User: My target is a phage gp6-like head-tail connector protein from Rhodospirillales. What site does my 63-residue minibinder start on?

Target sequence: MAGLERILAPTVEPLSLAEARLHLRLDDTAEDGLVAALIVAARQLAERHLGRALITQGFRLWLDAWPAGRRALDLPRPPLAAVEAVTTYDEDGLATVLEPGRYLADLVATPGRLVLRAGSAPPVGSRAANAIAVDYTAGYGPAGTDVPEPVRRGMALLLGHLFESREAGAGGGARPLPLGVEALWSPYRVVRL

Starting binder: DVAVRRVAEPVQERVDALRRLKAAGDDSRAGRLEIARLEHDIPLLTRILGRFERMARERAERQ

Predicted starting complex, target first:
Amino acid sequence: MAGLERILAPTVEPLSLAEARLHLRLDDTAEDGLVAALIVAARQLAERHLGRALITQGFRLWLDAWPAGRRALDLPRPPLAAVEAVTTYDEDGLATVLEPGRYLADLVATPGRLVLRAGSAPPVGSRAANAIAVDYTAGYGPAGTDVPEPVRRGMALLLGHLFESREAGAGGGARPLPLGVEALWSPYRVVRL
Amino acid sequence: DVAVRRVAEPVQERVDALRRLKAAGDDSRAGRLEIARLEHDIPLLTRILGRFERMARERAERQ
């Protein structure tokens, strides 16, 4: 089982406060604190439901070992933007950075992949757990408008629902999505086995 | 926009932590490994932030 750590959070949300105010028909900034919290809730739900990163952000994927017999590794939270580094750790926790020429990033697949080049040995760490770290970036881009419009629109619809209910916990990850939101998001959902 | 300032905070937190560890003079094994980890992470995160800034500029130029 691999662990996923966010090492660099996105600095914007897929919807701005101004866009959210417009959608909610708010004339001033009196509700900005609530609206900002609901934007975060809607984005977190979208990312969880879709299995994606929306605004480009940085991740570290921890592996105990490279999967036996495999030449490629799926990287969670597509779309993959870049593989930044592959690092192995010894039993003392000392890091060794793998030469970038030993692998390539497959940005076409969903999820994106880290692929070993022909002839390159798989990375090997010498500790029992978390011996390999893959640092990568994923997301649609640095700005909210880089996120696909159906995903952004589903967030706006969800925001409206949450705002009308005025309940802080309404955006919990296990709750059913409104039908309009699910229809907009369904094409973007990453299939899981 | 307002969130741009926040992009650098995680790197600055690590830079500050590294400075504190070096100033404390902790030469224990744990201290040396934490310094090494921070020295590994800081250039990595700095490179990623530079790429984010480049992506944002390129996007703005297309508009």
């Amino acid at each position: 089982m691999a662990g996923l750590e966010r090492i660099l959070a996105p600095t914007v949300e897929p919807l701005s406060l101004a866009e959210a105010r417009l959608h909610l028909r708010l004339d001033d900034t009196a509700e900005d604190g609530l609206v900002a919290a609901l934007i975060v809730a809607a984005r977190q739900l979208a990312e969880r439901h879709l299995g994606r990163a929306l605004i480009t952000q940085g991740f570290r994927l921890w592996l105990d070992a490279w999967p036996a017999g495999r030449r490629a590794l799926d990287l969670p939270r597509p779309p993959l933007a870049a593989v930044e580094a592959v690092t192995t750790y010894d039993e003392d926790g000392l890091a060794t950075v793998l030469e970038p020429g030993r692998y390539l990033a497959d940005l076409v697949a969903t999820p994106g992949r880290l692929v070993l080049r022909a002839g390159s040995a798989p990375p090997v760490g010498s500790r029992a757990a978390n011996a390999i770290a893959v640092d990568y970036t994923a997301g649609y881009g640095p700005a909210g408008t880089d996120v696909p419009e159906p995903v952004r629109r589903g967030m706006a619809l969800l925001l409206g629902h949450l705002f009308e209910s005025r309940e802080a916990g309404a955006g919990g990850g296990a709750r059913p999505l409104p039908l309009g939101v699910e229809a907009l998001w369904s094409p973007y959902r990453v299939v899981r086995l | 926009d307002v969130a741009v300032r926040r992009v650098a905070e995680p790197v600055q937190e690590r830079v500050d932590a590294l400075r504190r560890l070096k100033a404390a003079g902790d030469d224990s094994r744990a201290g040396r490994l934490e310094i090494a980890r921070l020295e590994h992470d800081i250039p990595l995160l700095t490179r990623i932030l530079g790429r984010f800034e480049r992506m944002a500029r390129e996007r703005a130029e297309r508009q």

Reply: It lies across several strands and nearby loops, where hydrophobic and charged side chains mix, and its second helix makes most of the contacts. All structures and binding effects here are predictions, not measurements.

User: The first mutant changes histidine 40 to glutamate and alanine 56 to tyrosine, both in helix 2. The histidine rests on target Thr87, and the alanine grazes target Pro142. Is predicted binding better, worse or the same?

Reply: Worse, so the starting design stays. No reliable pose emerges, leaving no contacts to explain the loss.

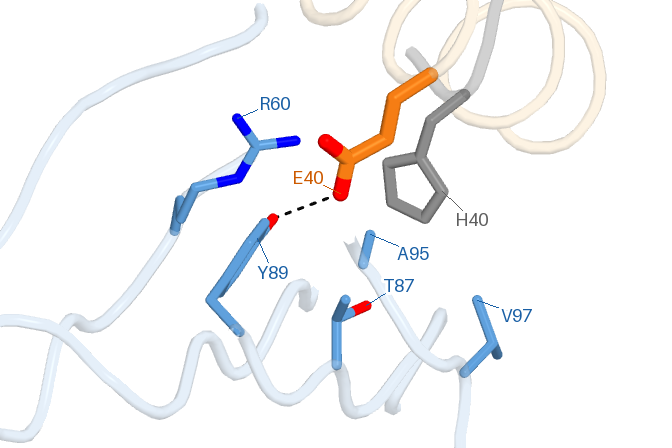
Histidine 40 to glutamate near target Thr87 and Tyr89, with the old side chain gray, the new one orange and target residues blue. Throughout, dashed lines are the polar contacts of just the one model drawn; the text counts only contacts that most of the models share.

User: Does changing histidine 40 to phenylalanine and phenylalanine 52 to leucine impair binding? Binder Phe52, also in helix 2, contacts target Leu8, Thr56, Gln57 and Thr137.

Reply: No, predicted binding improves, and both substitutions carry forward. The new ring meets target Ala95 and Val97, plausibly a good hydrophobic match, while the leucine keeps only Thr56. The binder shifts, bringing helix 1 against target Leu4, Arg6 and Pro76. Neither substitution can take sole credit.

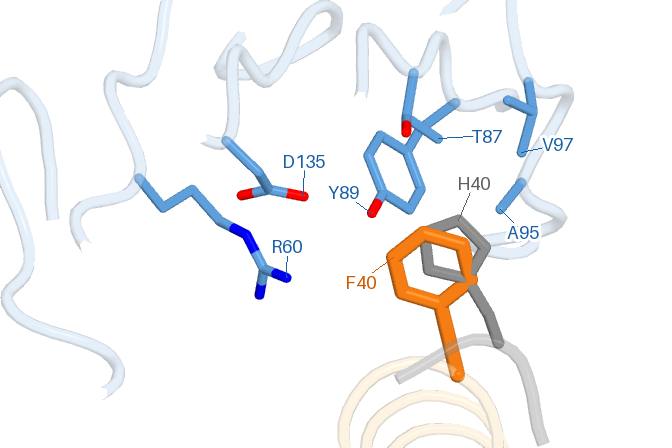
Histidine 40 to phenylalanine near target Thr87, Ala95 and Val97.

User: Should lysine 22 to arginine with leucine 44 to phenylalanine increase affinity? The lysine, in helix 1, has no stable contact; the leucine, in helix 2, touches target Asp135.

Reply: No, a decrease is expected, so both are dropped. The arginine finds no partner, and the ring adds target Glu84 and Ala85, but binder Ala8 loses target Arg6. That trade may be unfavorable in this pose.

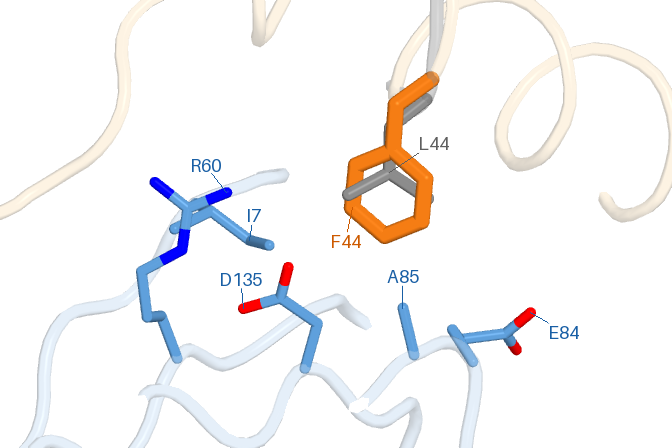
Leucine 44 to phenylalanine near target Glu84, Ala85 and Asp135.

User: Next come valine 2 to glutamate and isoleucine 48 to valine. Binder Val2, in helix 1, touches target Pro76; binder Ile48, in helix 2, touches target Leu8, Glu84 and Thr137. Is my colleague right to expect poorer binding?

Reply: Yes, far poorer in the prediction. The glutamate has no lasting contact, the shorter valine loses target Thr137, and the binder shifts, giving up helix 1 contacts with target Leu4, Glu5 and Arg6. Reduced packing at either position could be responsible.

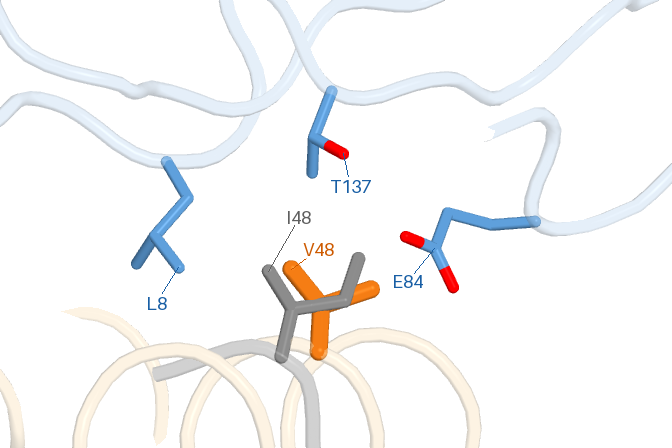
Isoleucine 48 to valine near target Leu8, Glu84 and Thr137.

User: In helix 2, binder Leu45 touches target Ile7, and binder Arg59 forms a salt bridge with target Asp146. Does leucine 45 to glutamate with arginine 59 to leucine outperform the best design so far?

Reply: No, it is predicted to underperform badly, with no dependable pose. Putting charge against a hydrophobic residue and removing a salt bridge could both hurt.

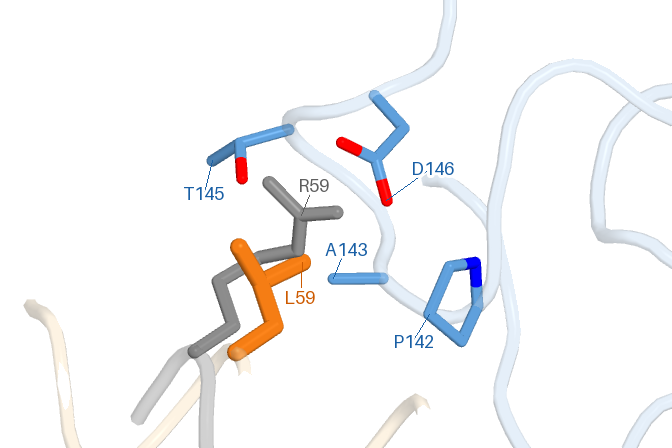
Arginine 59 to leucine near target Pro142 and Asp146.

User: What about isoleucine 48 to lysine with arginine 51 to methionine? Both old residues contact target Glu84, the arginine through a salt bridge. Better, worse or the same?

Reply: Far worse, as computed, and the binder cannot be placed reliably. The lysine probably brings charge into the packing around target Leu8, while methionine cannot replace the salt bridge.

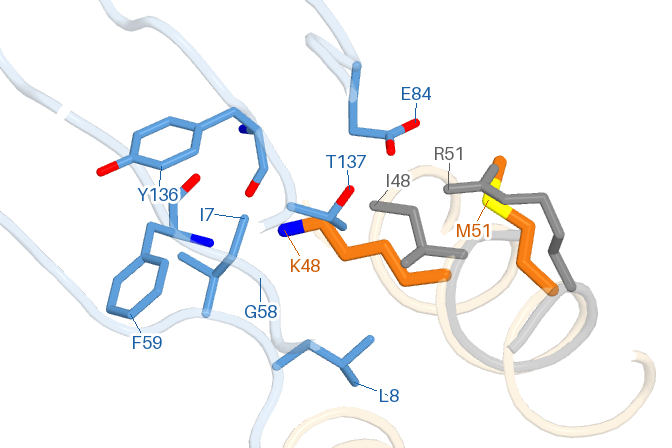
Isoleucine 48 to lysine and arginine 51 to methionine, laid onto the earlier pose near target Leu8, Glu84 and Thr137.

User: Does leucine 33 to phenylalanine with phenylalanine 40 to tyrosine impair binding? The leucine, in helix 2, skims target Asp92 and Gly93; the phenylalanine rests on target Ala95 and Val97.

Reply: Yes, modelled binding is impaired. Binder Phe33 reaches target Tyr89, Gly93 and Arg127, and the new tyrosine hydrogen-bonds to target Thr87. However, the pose shifts and helix 1 loses contacts, which may outweigh those gains.

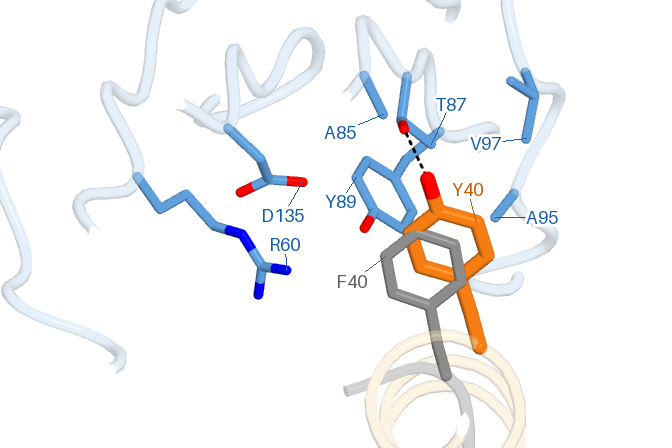
Phenylalanine 40 to tyrosine near target Thr87, Ala95 and Val97.

User: Is arginine 29 to lysine with isoleucine 48 to tyrosine expected to raise affinity? The arginine, in helix 2, hydrogen-bonds to the backbone of target Glu91; the isoleucine sits against target Leu8, Glu84 and Thr137.

Reply: No, a large decrease is expected, without a trustworthy pose. Tyrosine may be too bulky here. Valine and lysine at 48 also fare badly, though each comes with another substitution.

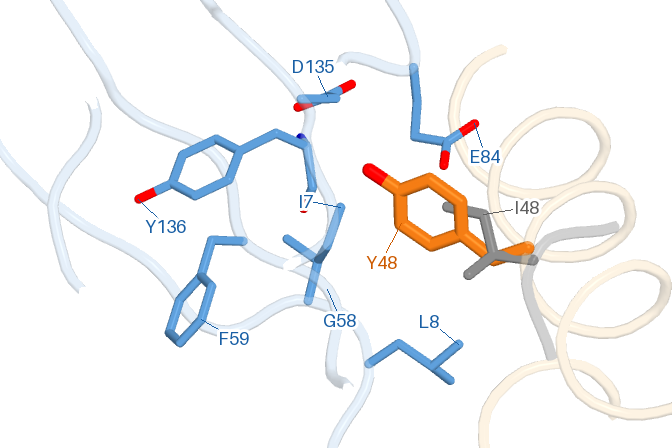
Isoleucine 48 to tyrosine near target Ile7, Leu8 and Glu84.

User: My colleague thinks leucine 49 to threonine with leucine 52 to valine weakens binding. These helix 2 leucines touch target Leu8 and Thr56, respectively. Do you agree?

Reply: Yes, the prediction sides with your colleague. The threonine only brushes target Leu8, and the valine hardly reaches target Thr56 and Pro142, suggesting both are too short. Binder Ala8 also trades packing for a backbone hydrogen bond.

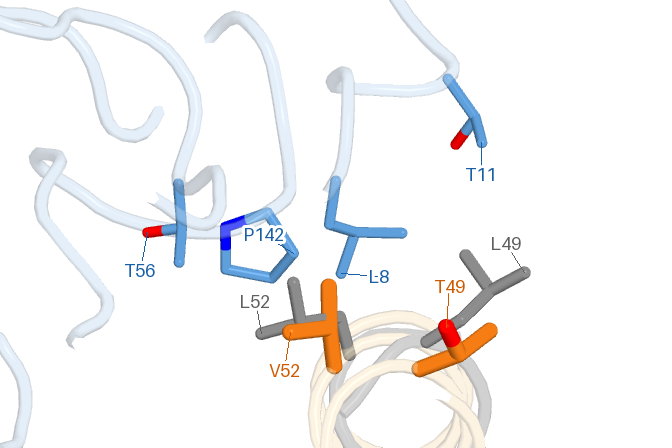
Leucine 49 to threonine and leucine 52 to valine near target Leu8, Thr56 and Pro142.

User: Binder Arg6, in helix 1, and Asp41, in helix 2, form salt bridges with target Glu5 and Arg60, respectively. Does arginine 6 to valine with aspartate 41 to tyrosine beat the best design so far?

Reply: No, its predicted binding falls far short, and its placement is uncertain. Neither new side chain is charged, so losing those salt bridges is a plausible cause.

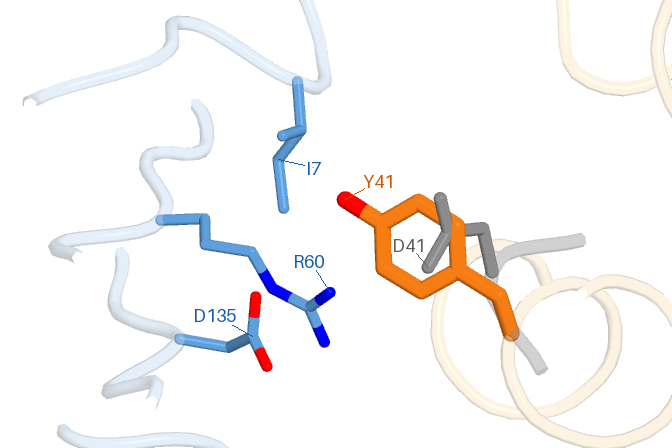
Aspartate 41 to tyrosine near target Ile7, Arg60 and Asp135.

User: Is proline 10 to alanine with phenylalanine 40 to arginine better, worse or the same? The proline, in helix 1, now has no consistent contact; the ring touches target Ala95 and Val97.

Reply: Far better, by prediction, and both are kept. The arginine lies against target Arg60, Trp62 and Tyr89, with a backbone hydrogen bond to Arg60 despite their like charges. The binder shifts, exchanging contacts at target Leu4, Arg6 and Pro76 for new ones at Ile7, Leu8 and Thr11. Arginine may suit the aromatic rings, and alanine, still without a partner, may steady its helix; their effects cannot be separated.

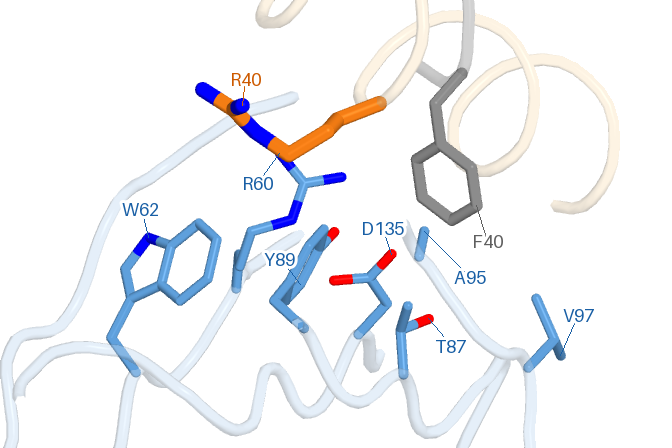
Phenylalanine 40 to arginine near target Arg60, Trp62 and Tyr89.

User: Does leucine 44 to phenylalanine alone impair binding? The leucine now touches target Ile7, Glu84 and Asp135.

Reply: No, it improves predicted binding and carries forward. The ring keeps those contacts and adds target Gly58, Phe59 and Tyr136, apparently filling space over the strands. Its earlier loss comes with a different pose and a second substitution, so context seems to matter.

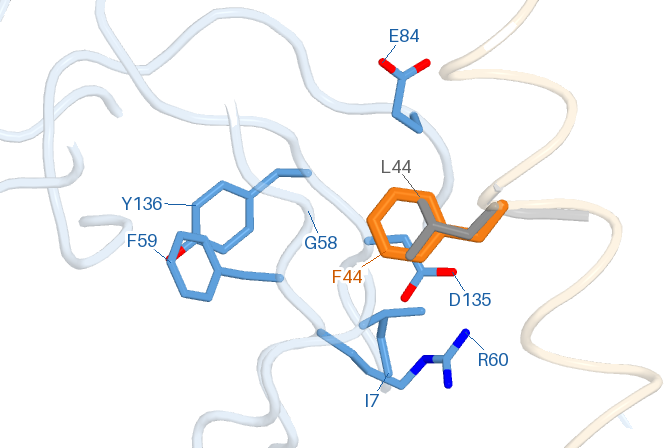
Leucine 44 to phenylalanine near target Gly58, Phe59 and Tyr136.

User: Should phenylalanine 44 to leucine, removing that ring, with methionine 55 to glutamine increase affinity? The methionine, late in helix 2, rests on target Pro142.

Reply: No, a decrease is expected. The ring's extra contacts vanish, the polar glutamine does not hold target Pro142, and binder Arg59 loses its salt bridge. Undoing the previous gain probably explains at least part of this.

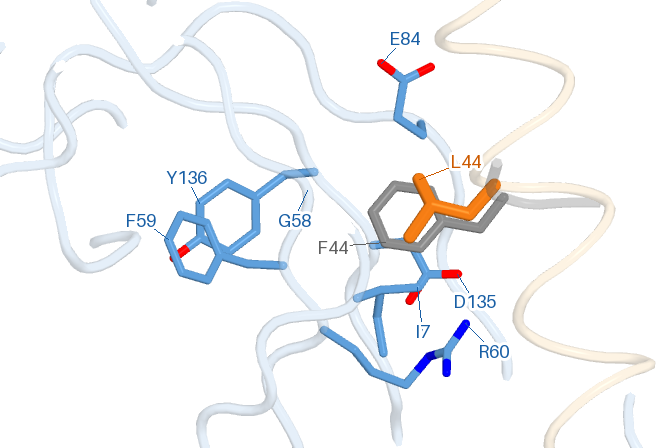
Phenylalanine 44 to leucine near target Ile7, Phe59 and Asp135.

User: My colleague expects weaker binding from arginine 14 to glutamate with leucine 45 to phenylalanine. The arginine, in helix 1, grazes target Ile7; the leucine contacts target Ile7 and Leu8. Is that expectation sound?

Reply: Yes, computed binding is much weaker. The glutamate has no stable partner, the ring keeps the leucine's neighbors, and binder Arg40 loses target Trp62. These modest changes do not readily explain so large a drop.

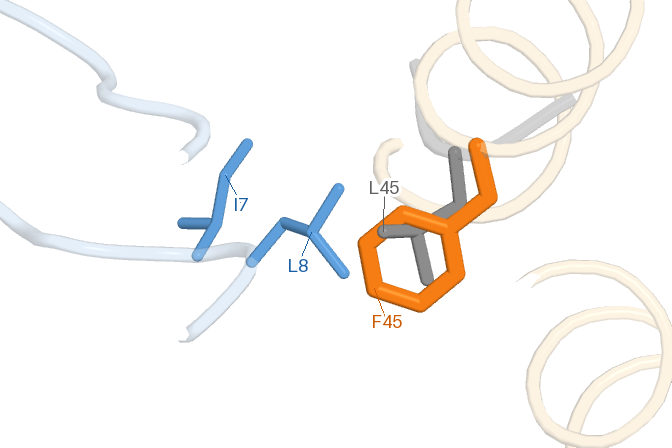
Leucine 45 to phenylalanine near target Ile7 and Leu8.

User: Does arginine 14 to valine with phenylalanine 44 to aspartate outperform the best design so far? Both old residues meet target Ile7, the arginine only faintly.

Reply: No, it is predicted to do far worse, with no settled pose. Aspartate removes the ring and would probably be repelled by target Glu84 and Asp135.

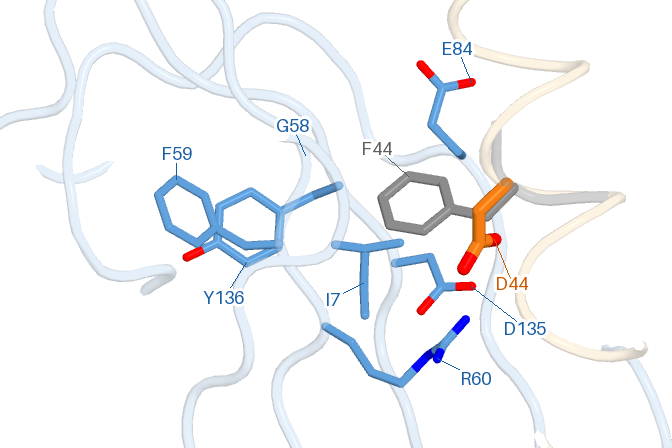
Phenylalanine 44 to aspartate, laid onto the earlier pose near target Glu84 and Asp135.

User: And phenylalanine 44 to lysine alone, where the ring touches those two acidic residues: better, worse or the same?

Reply: Far worse in the prediction, again without a reliable pose. With either charge faring badly, this spot seems to reward hydrophobic packing over charge pairing.

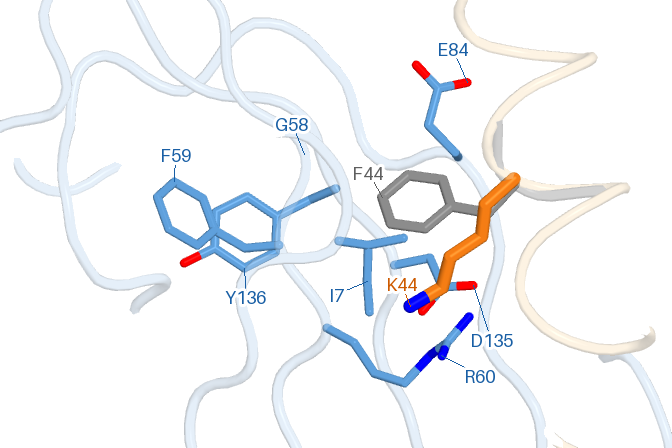
Phenylalanine 44 to lysine, laid onto the earlier pose near target Ile7, Glu84 and Asp135.

User: Does arginine 40 to histidine with phenylalanine 44 to leucine impair binding? The arginine contacts target Arg60, Trp62 and Tyr89, and the ring's neighbors include target Phe59 and Tyr136.

Reply: Yes, modelled binding is severely impaired. The histidine touches only target Thr87, and the leucine only target Glu84 and Asp135. The drop exceeds the gain from phenylalanine alone, suggesting that the arginine matters too.

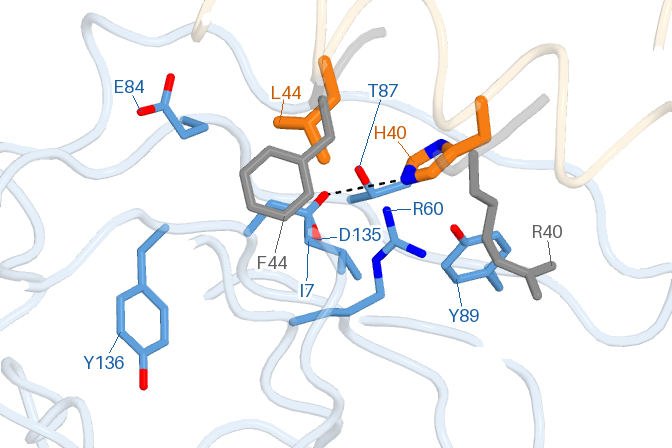
Arginine 40 to histidine and phenylalanine 44 to leucine near target Arg60, Thr87 and Asp135.

User: Is phenylalanine 44 to tyrosine with arginine 47 to leucine expected to increase affinity? Both old residues touch target Glu84, and the arginine hydrogen-bonds to its backbone.

Reply: No, a large decrease is expected. The tyrosine hydrogen-bonds to the backbones of target Phe59 and Tyr136, but the leucine only rests against Glu84, and binder Arg51 loses target Ala82. Burying a hydroxyl or losing the arginine's bond may cost more than the new bonds return.

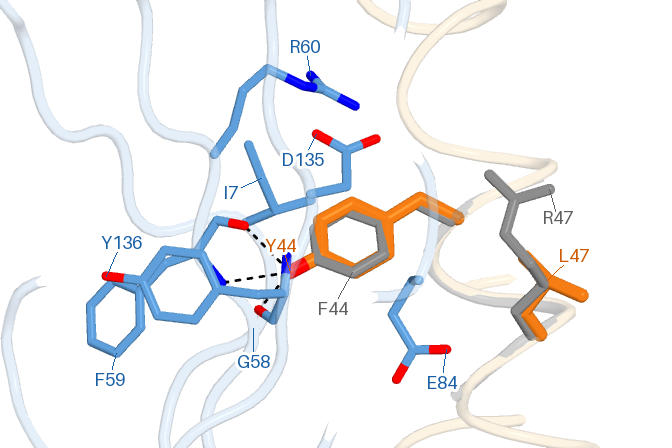
Phenylalanine 44 to tyrosine and arginine 47 to leucine near target Phe59, Glu84 and Tyr136.

User: Which design comes out best overall?

Reply: The one combining proline 10 to alanine, histidine 40 to arginine, leucine 44 to phenylalanine and phenylalanine 52 to leucine. It is predicted to bind far better than the start, and its interface is modelled with confidence.

Final binder: DVAVRRVAEAVQERVDALRRLKAAGDDSRAGRLEIARLERDIPFLTRILGRLERMARERAERQ

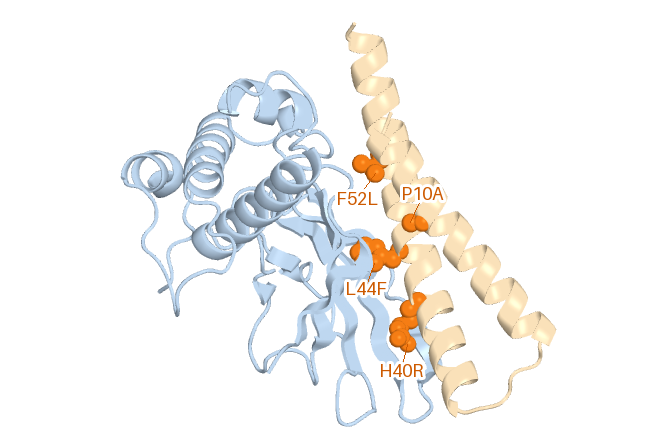
The final complex, with the target pale blue, the binder pale orange and side chains that differ from the start as orange spheres.

User: What does this target want from a binder?

Reply: The predictions favor a helix with a hydrophobic center: binder Phe44 over target Ile7, Gly58, Phe59 and Tyr136, binder Leu45 and Ile48 around target Leu8, and binder Leu52 and Met55 on target Pro142.

Around that center, they favor binder Arg40 against target Trp62 and Tyr89, binder Asp41 paired with target Arg60, binder Arg47 and Arg51 at target Glu84, and binder Arg59 paired with target Asp146.

They disfavor charge at binder positions 44, 45 and 48, resizing 45 or 48, shortening the leucines at 49 and 52, and replacing the surrounding charged residues with hydrophobic ones. Most of this rests on paired substitutions; only position 44 is changed alone, and there phenylalanine is favored over leucine and lysine.